The target was a ferrichrome ABC transporter from Pseudomonadota, part of a bacterial iron uptake system. The site was a mostly helical surface with both hydrophobic and charged side chains, and the binder was a 114-residue nanobody.

Target sequence: MVGLELRDLGASYGGREVLSGITTPKLTGGQVVSLLGPNGAGKSTLFRRIFGILKGAGEVRIEGASSPRPIAYMPQDDGGRPALSVYEAVLLARMQGRRLQVSGEDHAEVDRVIALLDMGRLRGRPVGDLSGGQRQIVGVAQALVQRPQIVLMDEPTSALDLSRQIGLQTLMRSLAREQGLLVMIAQHDLGHALRFTDACLVIAEGGLAACGPTGEVITPALLRDIFEVEARVERCSKGIPQLMVDHRLGDLGVSAGRNLSKSAG

Starting nanobody: DVQLQESGGGLVQAGGSLRLSCAASGSILDQLSLGWWRQAPGKEREFVARIRILIDTNLADSVKGRFTISIDSAENTLALQMNRLKPEDTAVYYCFASILREYWGQGTQVTVSS

This is the structural model for those sequences.
């Protein structure tokens, strides 16, 4: 079973410290973890540090890795329009950073992932022609084809309508449970975090402001102090938690008195 | 596991309309693929219509222009609106839902008389 633990973790861009002192308990596979925080708090920087394309202080510890590349990183969609077909894009992700010829095993793994995600109708389509939802499922395929144990997803729902946001969140929770993956999702929607995730990390002011089970971390105090909203968490008749935002503190000319980091995130 | 329950079947004259509904034990939006299949007596089960939330909506050629598939979020149901029904539409209609695994309803009978 894979486990991820951060020890006194930091990261810098161009000599400027964006993150410091991030320590977590071991995060185990089979669950979805939200990475939360205000805009510019350093969520993408943290993922880049965990993935290893950004260096910094401290340690990223991975337990139970079954390969030398246990992490797949799905960066935020930048709106690019690559000329590749869906099949070619997934195959290229399988080959990532390698000079080897494409093998029958590579084709078989691409075929397996396309079948798993029911993407057969997209196979020959150019990625540039796809809708946002279709591009996001291709991104999931590109991550899965690498056979990861840890998947980092940077704002994967930001360009999707509500039904597709729910669909993608539900897909990732199902994949985490069925394949034992540790899925970490950087996102802004606290309601989705409450509904679809097991644990969360909250980054503010370049550090870890909270960490733990999602239902214990997302409280009225957190929402007021970190997110500058007056809100409550209620349950529907079926016990499903819902975030009820009463108003924004900034809308009333009142600040909650928090000090957010001035660093770029 | 997801439990699916169809309703809205019955007897209708040719040219008439019916609306089938499918309720899920959880939120219908917790599924990625939702659809309808049908089986006439002595025939194999055949595809009618499917919504793939992240991909597309698709209907069988035999029902295009007559049937519409939709999700009713307020009622938490999958719906199949069937217009200009023909005797060959007579079948048991099954609701289908999937997120990595498939779930099926028990079916509802639709009978179209001449």
């Amino acid at each position: 079973m894979v486990g991820l633990e951060l020890r006194d973790l930091g990261a810098s861009y161009g000599g400027r410290e964006v993150l410091s002192g991030i320590t977590t308990p071991k995060l185990t596979g089979g669950q979805v973890v939200s990475l939360l925080g205000p805009n510019g708090a350093g969520k993408s920087t943290l993922f880049r540090r965990i993935f290893g394309i950004l260096k910094g202080a401290g340690e990223v510890r991975i337990e139970g890795a079954s390969s030398p590349r246990p992490i797949a990183y799905m960066p935020q969609d930048d709106g690019g329009r690559p000329a590749l077909s869906v099949y070619e894009a997934v195959l290229l992700a399988r080959m990532q950073g390698r000079r080897l010829q494409v093998s029958g095993e590579d084709h078989a793994e691409v075929d397996r992932v396309i079948a798993l995600l029911d993407m057969g109708r997209l196979r020959g389509r150019p990625v540039g022609d796809l809708s946002g939802g279709q591009r996001q499922i291709v991104g999931v395929a590109q991550a899965l084809v690498q056979r990861p144990q840890i998947v980092l997803m940077d704002e994967p729902t930001s360009a999707l309508d509500l039904s597709r946001q729910i669909g993608l969140q539900t897909l990732m929770r199902s994949l985490a449970r069925e394949q034992g993956l540790l899925v970490m999702i950087a996102q802004h929607d606290l309601g989705h975090a409450l509904r679809f995730t097991d644990a969360c990390l909250v980054i503010a002011e370049g550090g870890l402001a909270a960490c733990g089970p999602t239902g214990e971390v997302i409280t009225p105090a957190l929402l007021r102090d970190i997110f500058e909203v007056e809100a409550r968490v209620e349950r529907c008749s079926k016990g499903i938690p819902q975030l009820m935002v009463d108003h924004r503190l900034g809308d009333l000319g009142v600040s909650a008195g928090r000090n957010l980091s001035k660093s770029a995130g | 596991d997801v439990q699916l329950q169809e309703s809205g079947g019955g007897l209708v004259q040719a040219g008439g309309s019916l609306r089938l509904s499918c309720a899920a034990s959880g939120s219908i939006l917790d599924q990625l693929s939702l659809g309808w299949w049908r089986q006439a007596p002595g025939k194999e089960r055949e595809f009618v219509a499917r919504i793939r939330i992240l991909i597309d909506t698709n209907l069988a050629d035999s029902v295009k222009g007559r049937f519409t598939i939709s999700i009713d979020s307020a009622e938490n149901t999958l719906a199949l609106q069937m217009n200009r029904l023909k005797p060959e539409d007579t079948a048991v209609y099954y609701c289908f839902a999937s997120i990595l695994r498939e779930y099926w309803g028990q079916g509802t009978q639709v009978t179209v008389s001449s």

All structures and binding effects here were computed, not measured. Numbering runs sequentially along each chain rather than following an antibody scheme, and "the parent sequence" means the best design at that point.

## Mutant 1: I99L

Ile99 in CDR3 rested against the target's Thr170, Leu171 and Ser174. The I99L mutant, built from the starting nanobody, was predicted to be the weaker binder and was dropped. It could not be placed reliably on the target, so a preference for isoleucine's β-branched shape is only a guess.

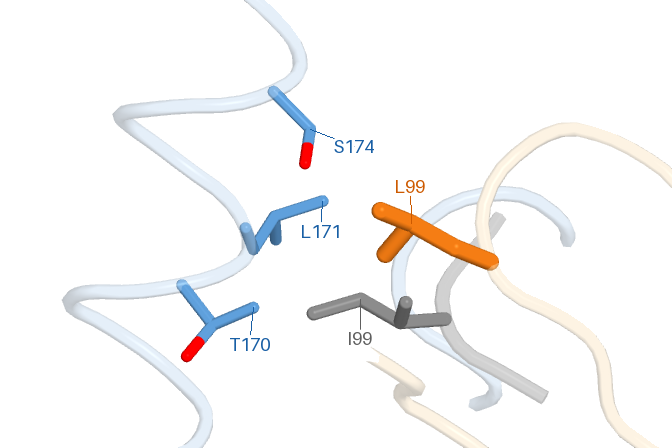
I99L with the old side chain in gray, the new one in orange, and target Thr170, Leu171 and Ser174 in blue. Here and below, any dashes link polar atoms that lie close in one sampled model; the text goes by what most predictions agree on, which may be fewer bonds.

## Mutant 2: L54M/N58D

In CDR2, Leu54 touched target Ile137 and Arg164 and shared a backbone hydrogen bond with Gln134, while Asn58 lay against target Arg121. L54M/N58D yielded a tighter predicted binder, which became the parent sequence.

Met54 kept the backbone bond and contacted target Gly133 and Arg164, although both it and the binder's Ile55 lost contact with Ile137. Asp58 formed a salt bridge with Arg121. That charge pairing may have helped, but neither mutation was tested alone.

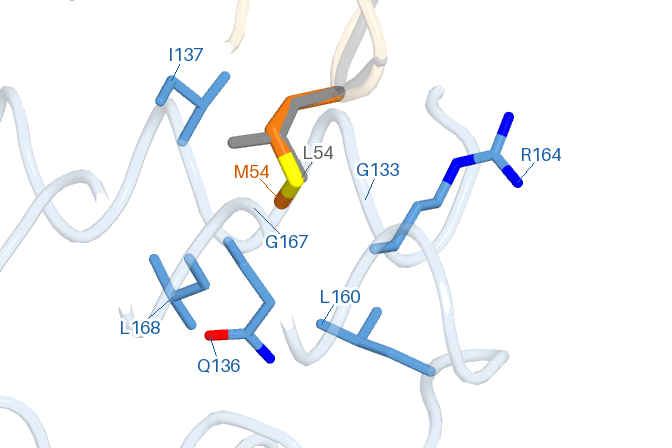
L54M amid target Gly133, Ile137, Arg164, Gly167 and Leu168.

## Mutant 3: S33V

Ser33 in CDR1 only grazed target Asp118. With S33V, the nanobody was predicted to grip the target far worse, so serine stayed. No dependable model of the complex emerged to explain the loss.

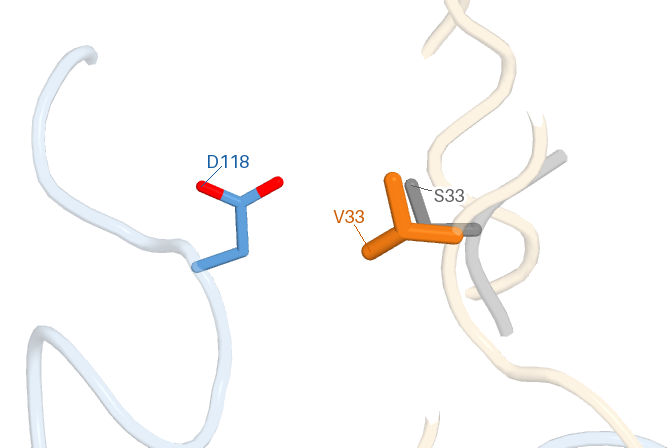
S33V beside target Asp118.

## Mutant 4: D30E

In the parent sequence, Asp30 of CDR1 touched target Thr170 and formed a salt bridge with Arg173. The D30E mutant was modelled as the stronger binder and was carried forward. Glu30 paired with both Arg173 and Arg195 on the target and leaned on Phe196, while the binder's Asp58 gained packing against Arg121. The extra methylene probably let one carboxylate reach both arginines.

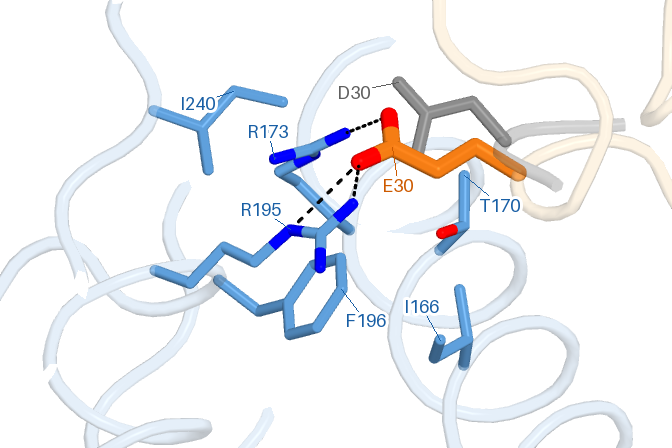
D30E with target Thr170, Arg173, Arg195 and Phe196.

## Mutant 5: S33V

With Glu30 in place, Ser33 still just brushed target Asp118. S33V, applied to this parent sequence, yielded a looser predicted binder and was discarded. Valine hardly engaged Asp118 either. The binder's Met54 gained contact with target Ile137, but its Leu32 lost Leu171 and its Arg50 lost a salt bridge to Asp118, suggesting that valine unsettled its surroundings.

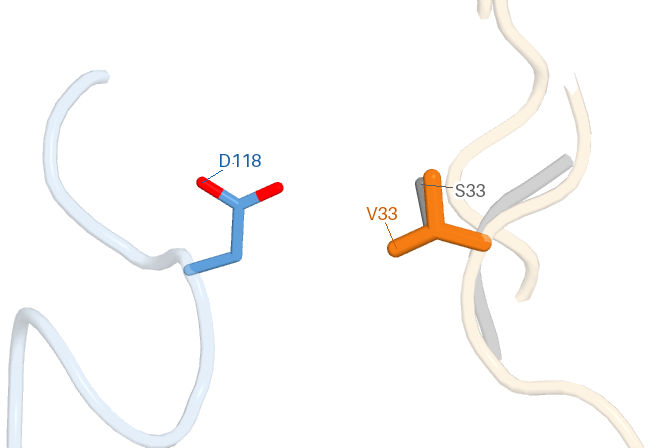
S33V near target Asp118.

## Mutant 6: R52N

Arg52 in CDR2 lay against target Asp118 and formed a salt bridge with it, but also sat near the positive Arg121. With R52N, the nanobody was expected to grip better, and the mutation was kept.

Asn52 hydrogen-bonded to both the side chain and backbone of Asp118, and the binder's Ser33 gained a hydrogen bond to that residue too. Its Leu32 traded target Leu171 for Leu117 and Ile137, while its Ile53 lost a backbone bond to Arg164. A smaller, neutral side chain likely relieved the repulsion while still satisfying Asp118.

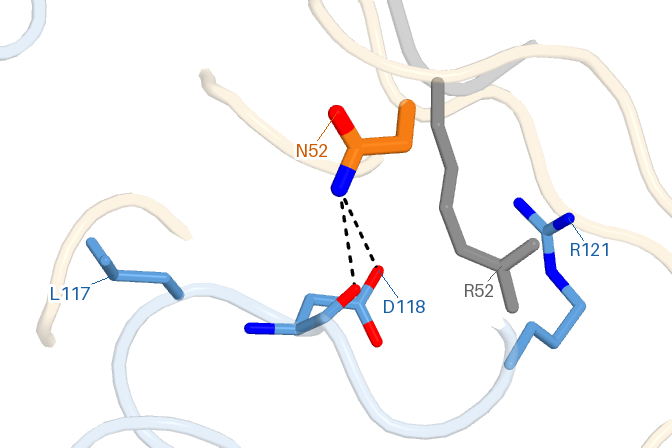
R52N with target Leu117, Asp118 and Arg121.

## Mutant 7: D56R

Asp56 in CDR2 made a salt bridge with target Arg121. The D56R mutant was computed to bind far more weakly than the parent sequence and was rejected. It had no convincing bound arrangement, plausibly because an attractive charge pair had become a repulsive one.

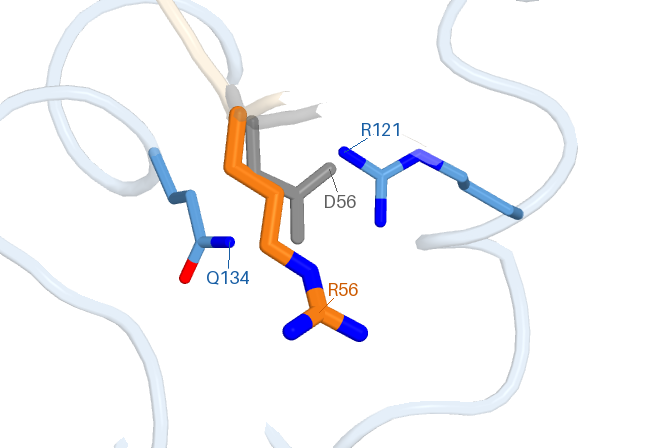
D56R with target Arg121 and Gln134.

## Mutant 8: D56I

D56I replaced the same partner of target Arg121 with an uncharged, hydrophobic residue. It yielded a much looser predicted binder, so Asp56 stayed. Again the binding mode was unresolved. Since isoleucine added no positive charge, loss of the carboxylate was the simplest explanation for both results.

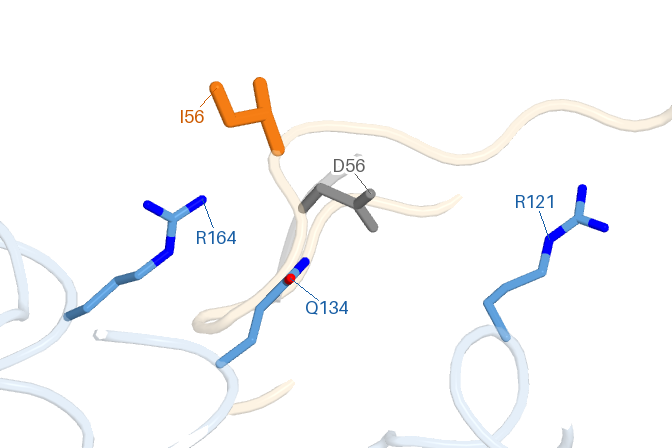
D56I with target Arg121, Gln134 and Arg164.

## Mutant 9: I53L/D56I

Ile53 in CDR2 skimmed target Ser163, Arg164 and Gly167, while Asp56 paired with Arg121. With I53L/D56I, the predicted grip was far worse, and neither mutation was kept. The complex could not be modelled confidently. D56I alone had caused a large drop, so this said little about leucine at 53.

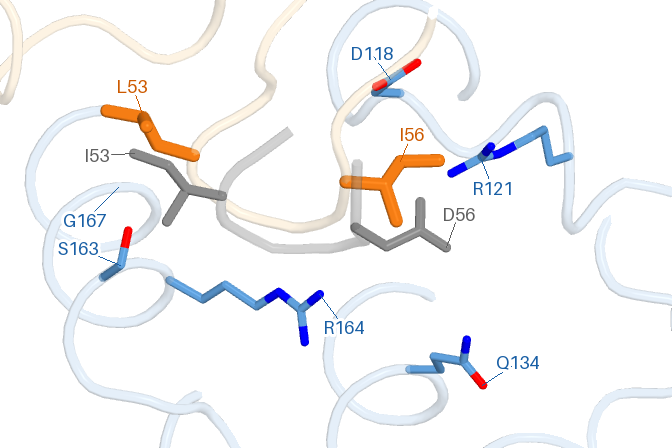
I53L/D56I with target Arg121, Ser163, Arg164 and Gly167.

## Mutant 10: D58G/I99A

Asp58 in CDR2 held target Arg121 through packing and a salt bridge, and Ile99 in CDR3 covered target Thr170, Leu171 and Ser174. The D58G/I99A mutant was predicted to be much the weaker binder and was set aside.

Gly58 made no lasting contact, and Ala99 only brushed target Ser174 and Glu178, though the binder's Ile53 picked up Gly167. Either truncation, or both, could have caused the loss.

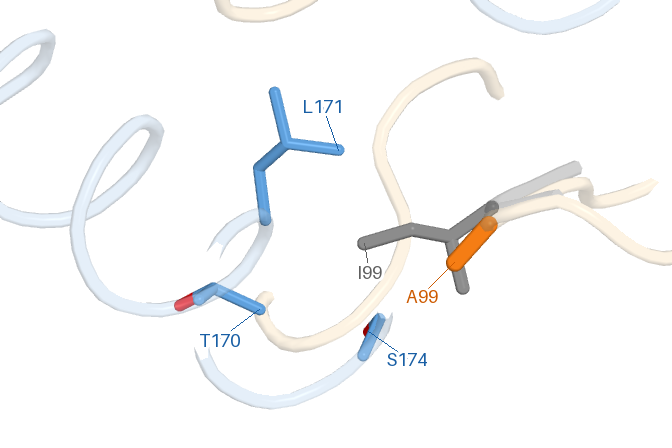
I99A with target Thr170, Leu171 and Ser174.

## Mutant 11: I55A

Ile55 in CDR2 nestled against target Met119 and Leu122. I55A yielded a far looser binder in the prediction, leaving the parent sequence unchanged. No reliable complex was obtained, but alanine was presumably too small to cover this hydrophobic patch.

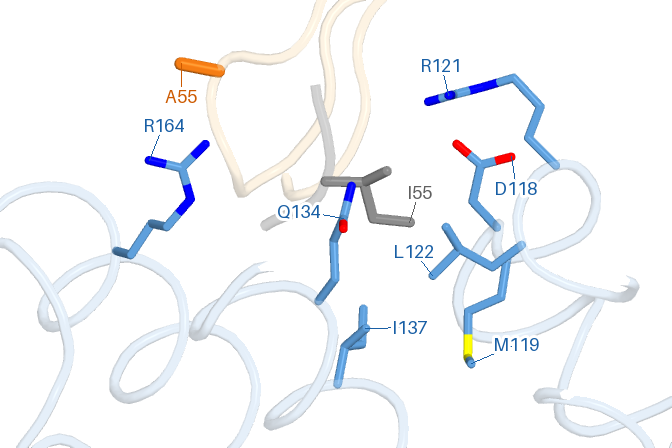
I55A laid onto the earlier design's pose, with target Met119, Leu122, Gln134 and Ile137.

## Mutant 12: S33V

Since R52N, the binder's Ser33 had been hydrogen-bonded to target Asp118. With S33V, the nanobody was predicted to grip better, and this mutant became the parent sequence. Val33 packed against Asp118 in place of the hydrogen bond.

Only R52N distinguished this sequence from mutant 5, so valine's effect depended on position 52. Perhaps removing the long arginine left room for it to settle against the target.

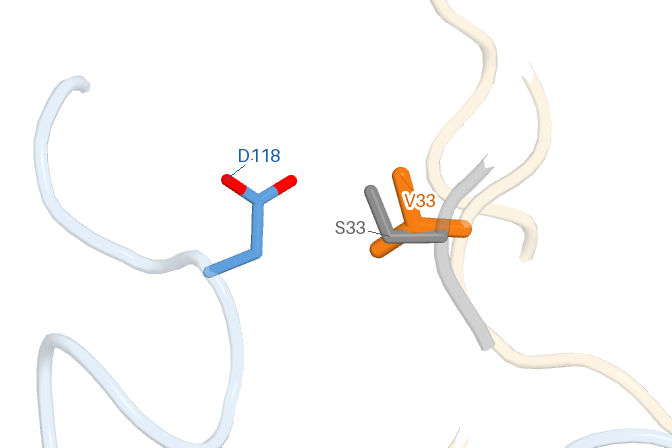
S33V next to target Asp118.

## Mutant 13: L100R

Leu100 in CDR3 sat among target Leu116, Ser174, Leu175 and Glu178. The L100R mutant was modelled as a far weaker binder and was dropped. Arg100 gained a salt bridge to Glu178 but lost Leu116. The binder's Arg101 also stopped packing against Glu178, as did its Leu32 against Ile137. The new charge pair apparently could not make up for a well-fitted hydrophobic side chain.

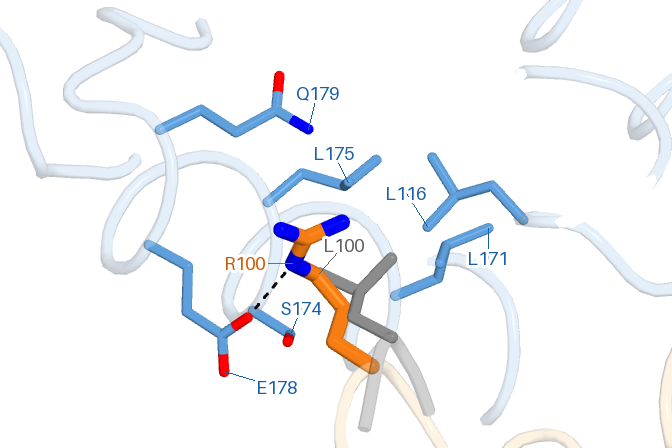
L100R with target Leu116, Ser174, Leu175 and Glu178.

## Mutant 14: V33Y

Val33 in CDR1 rested on target Asp118. V33Y, applied to the parent sequence, yielded a much looser predicted binder, so valine stayed. There was no trustworthy structure to inspect, but the aromatic ring may have been too bulky.

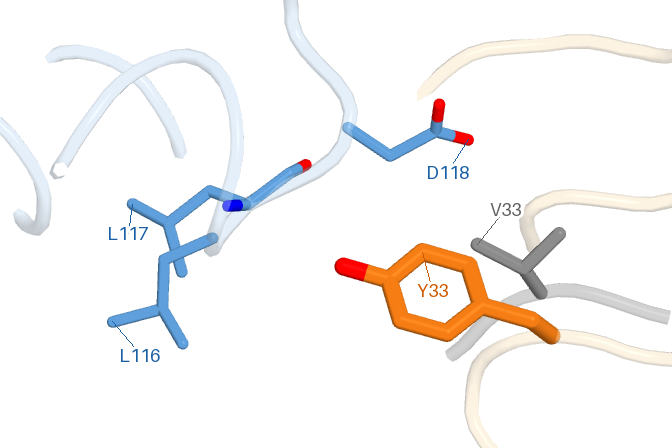
V33Y with target Leu116, Leu117 and Asp118.

## Mutant 15: L100W

The binder's Leu100 still contacted target Leu116, Ser174, Leu175 and Glu178. With L100W, the computed grip was far worse, and leucine was retained. Trp100 kept those contacts and added a hydrogen bond to Ser174, and the binder's Ile53 reached Gly167. However, its CDR3 neighbors Ile99 and Arg101 lost packing against target Thr170 and Glu178, respectively, suggesting that the large ring displaced the loop.

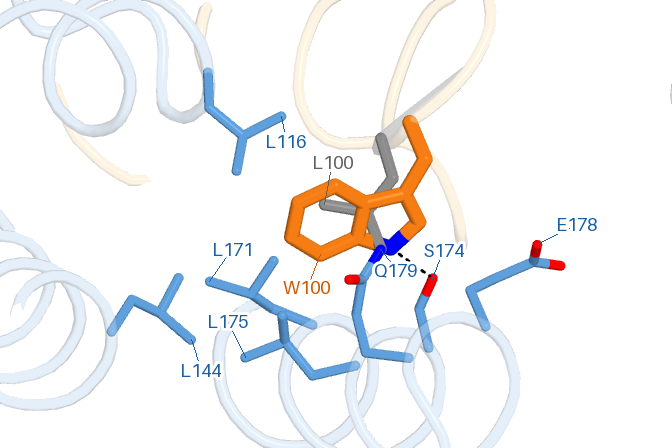
L100W with target Leu116, Leu171, Ser174, Leu175 and Glu178.

## The resulting design

The best design was mutant 12, carrying D30E/S33V/R52N/L54M/N58D. It was predicted to bind far better than the starting nanobody, with a confidently modelled interface.

Final sequence: DVQLQESGGGLVQAGGSLRLSCAASGSILEQLVLGWWRQAPGKEREFVARINIMIDTDLADSVKGRFTISIDSAENTLALQMNRLKPEDTAVYYCFASILREYWGQGTQVTVSS

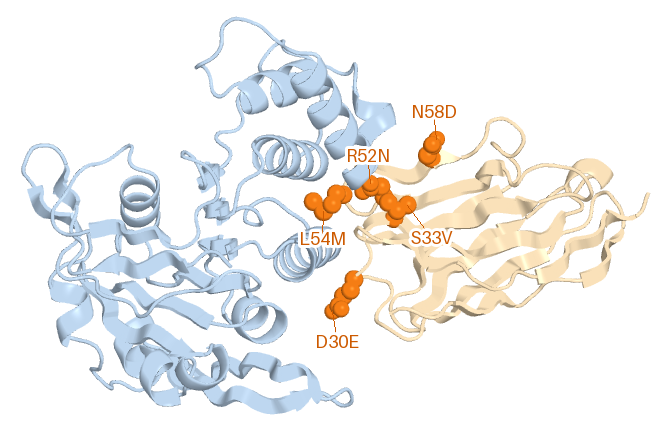
The final complex, with the target in pale blue, the nanobody in pale orange and the mutated side chains as orange spheres.

## What this target wants

The predictions favored acidic binder residues facing the target's arginines: glutamate at 30 for Arg173 and Arg195, and aspartate at 56 for Arg121. Around target Asp118, they favored a neutral hydrogen-bonding asparagine at 52 and, only once that was present, valine at 33. Met54 and Asp58 were favored as a pair, with their separate contributions unknown.

Medium-sized aliphatic side chains carried much of the modelled packing: the binder's Ile55 against target Met119, Leu122 and Ile137, its Ile99 against Thr170, Leu171 and Ser174, and its Leu100 against Leu116 and Leu175. The predictions argued against removing the acid at 56, shrinking 55, swapping 99 to leucine, or putting tyrosine at 33. They also disfavored arginine or tryptophan at 100, where an added polar bond came at the expense of nearby packing.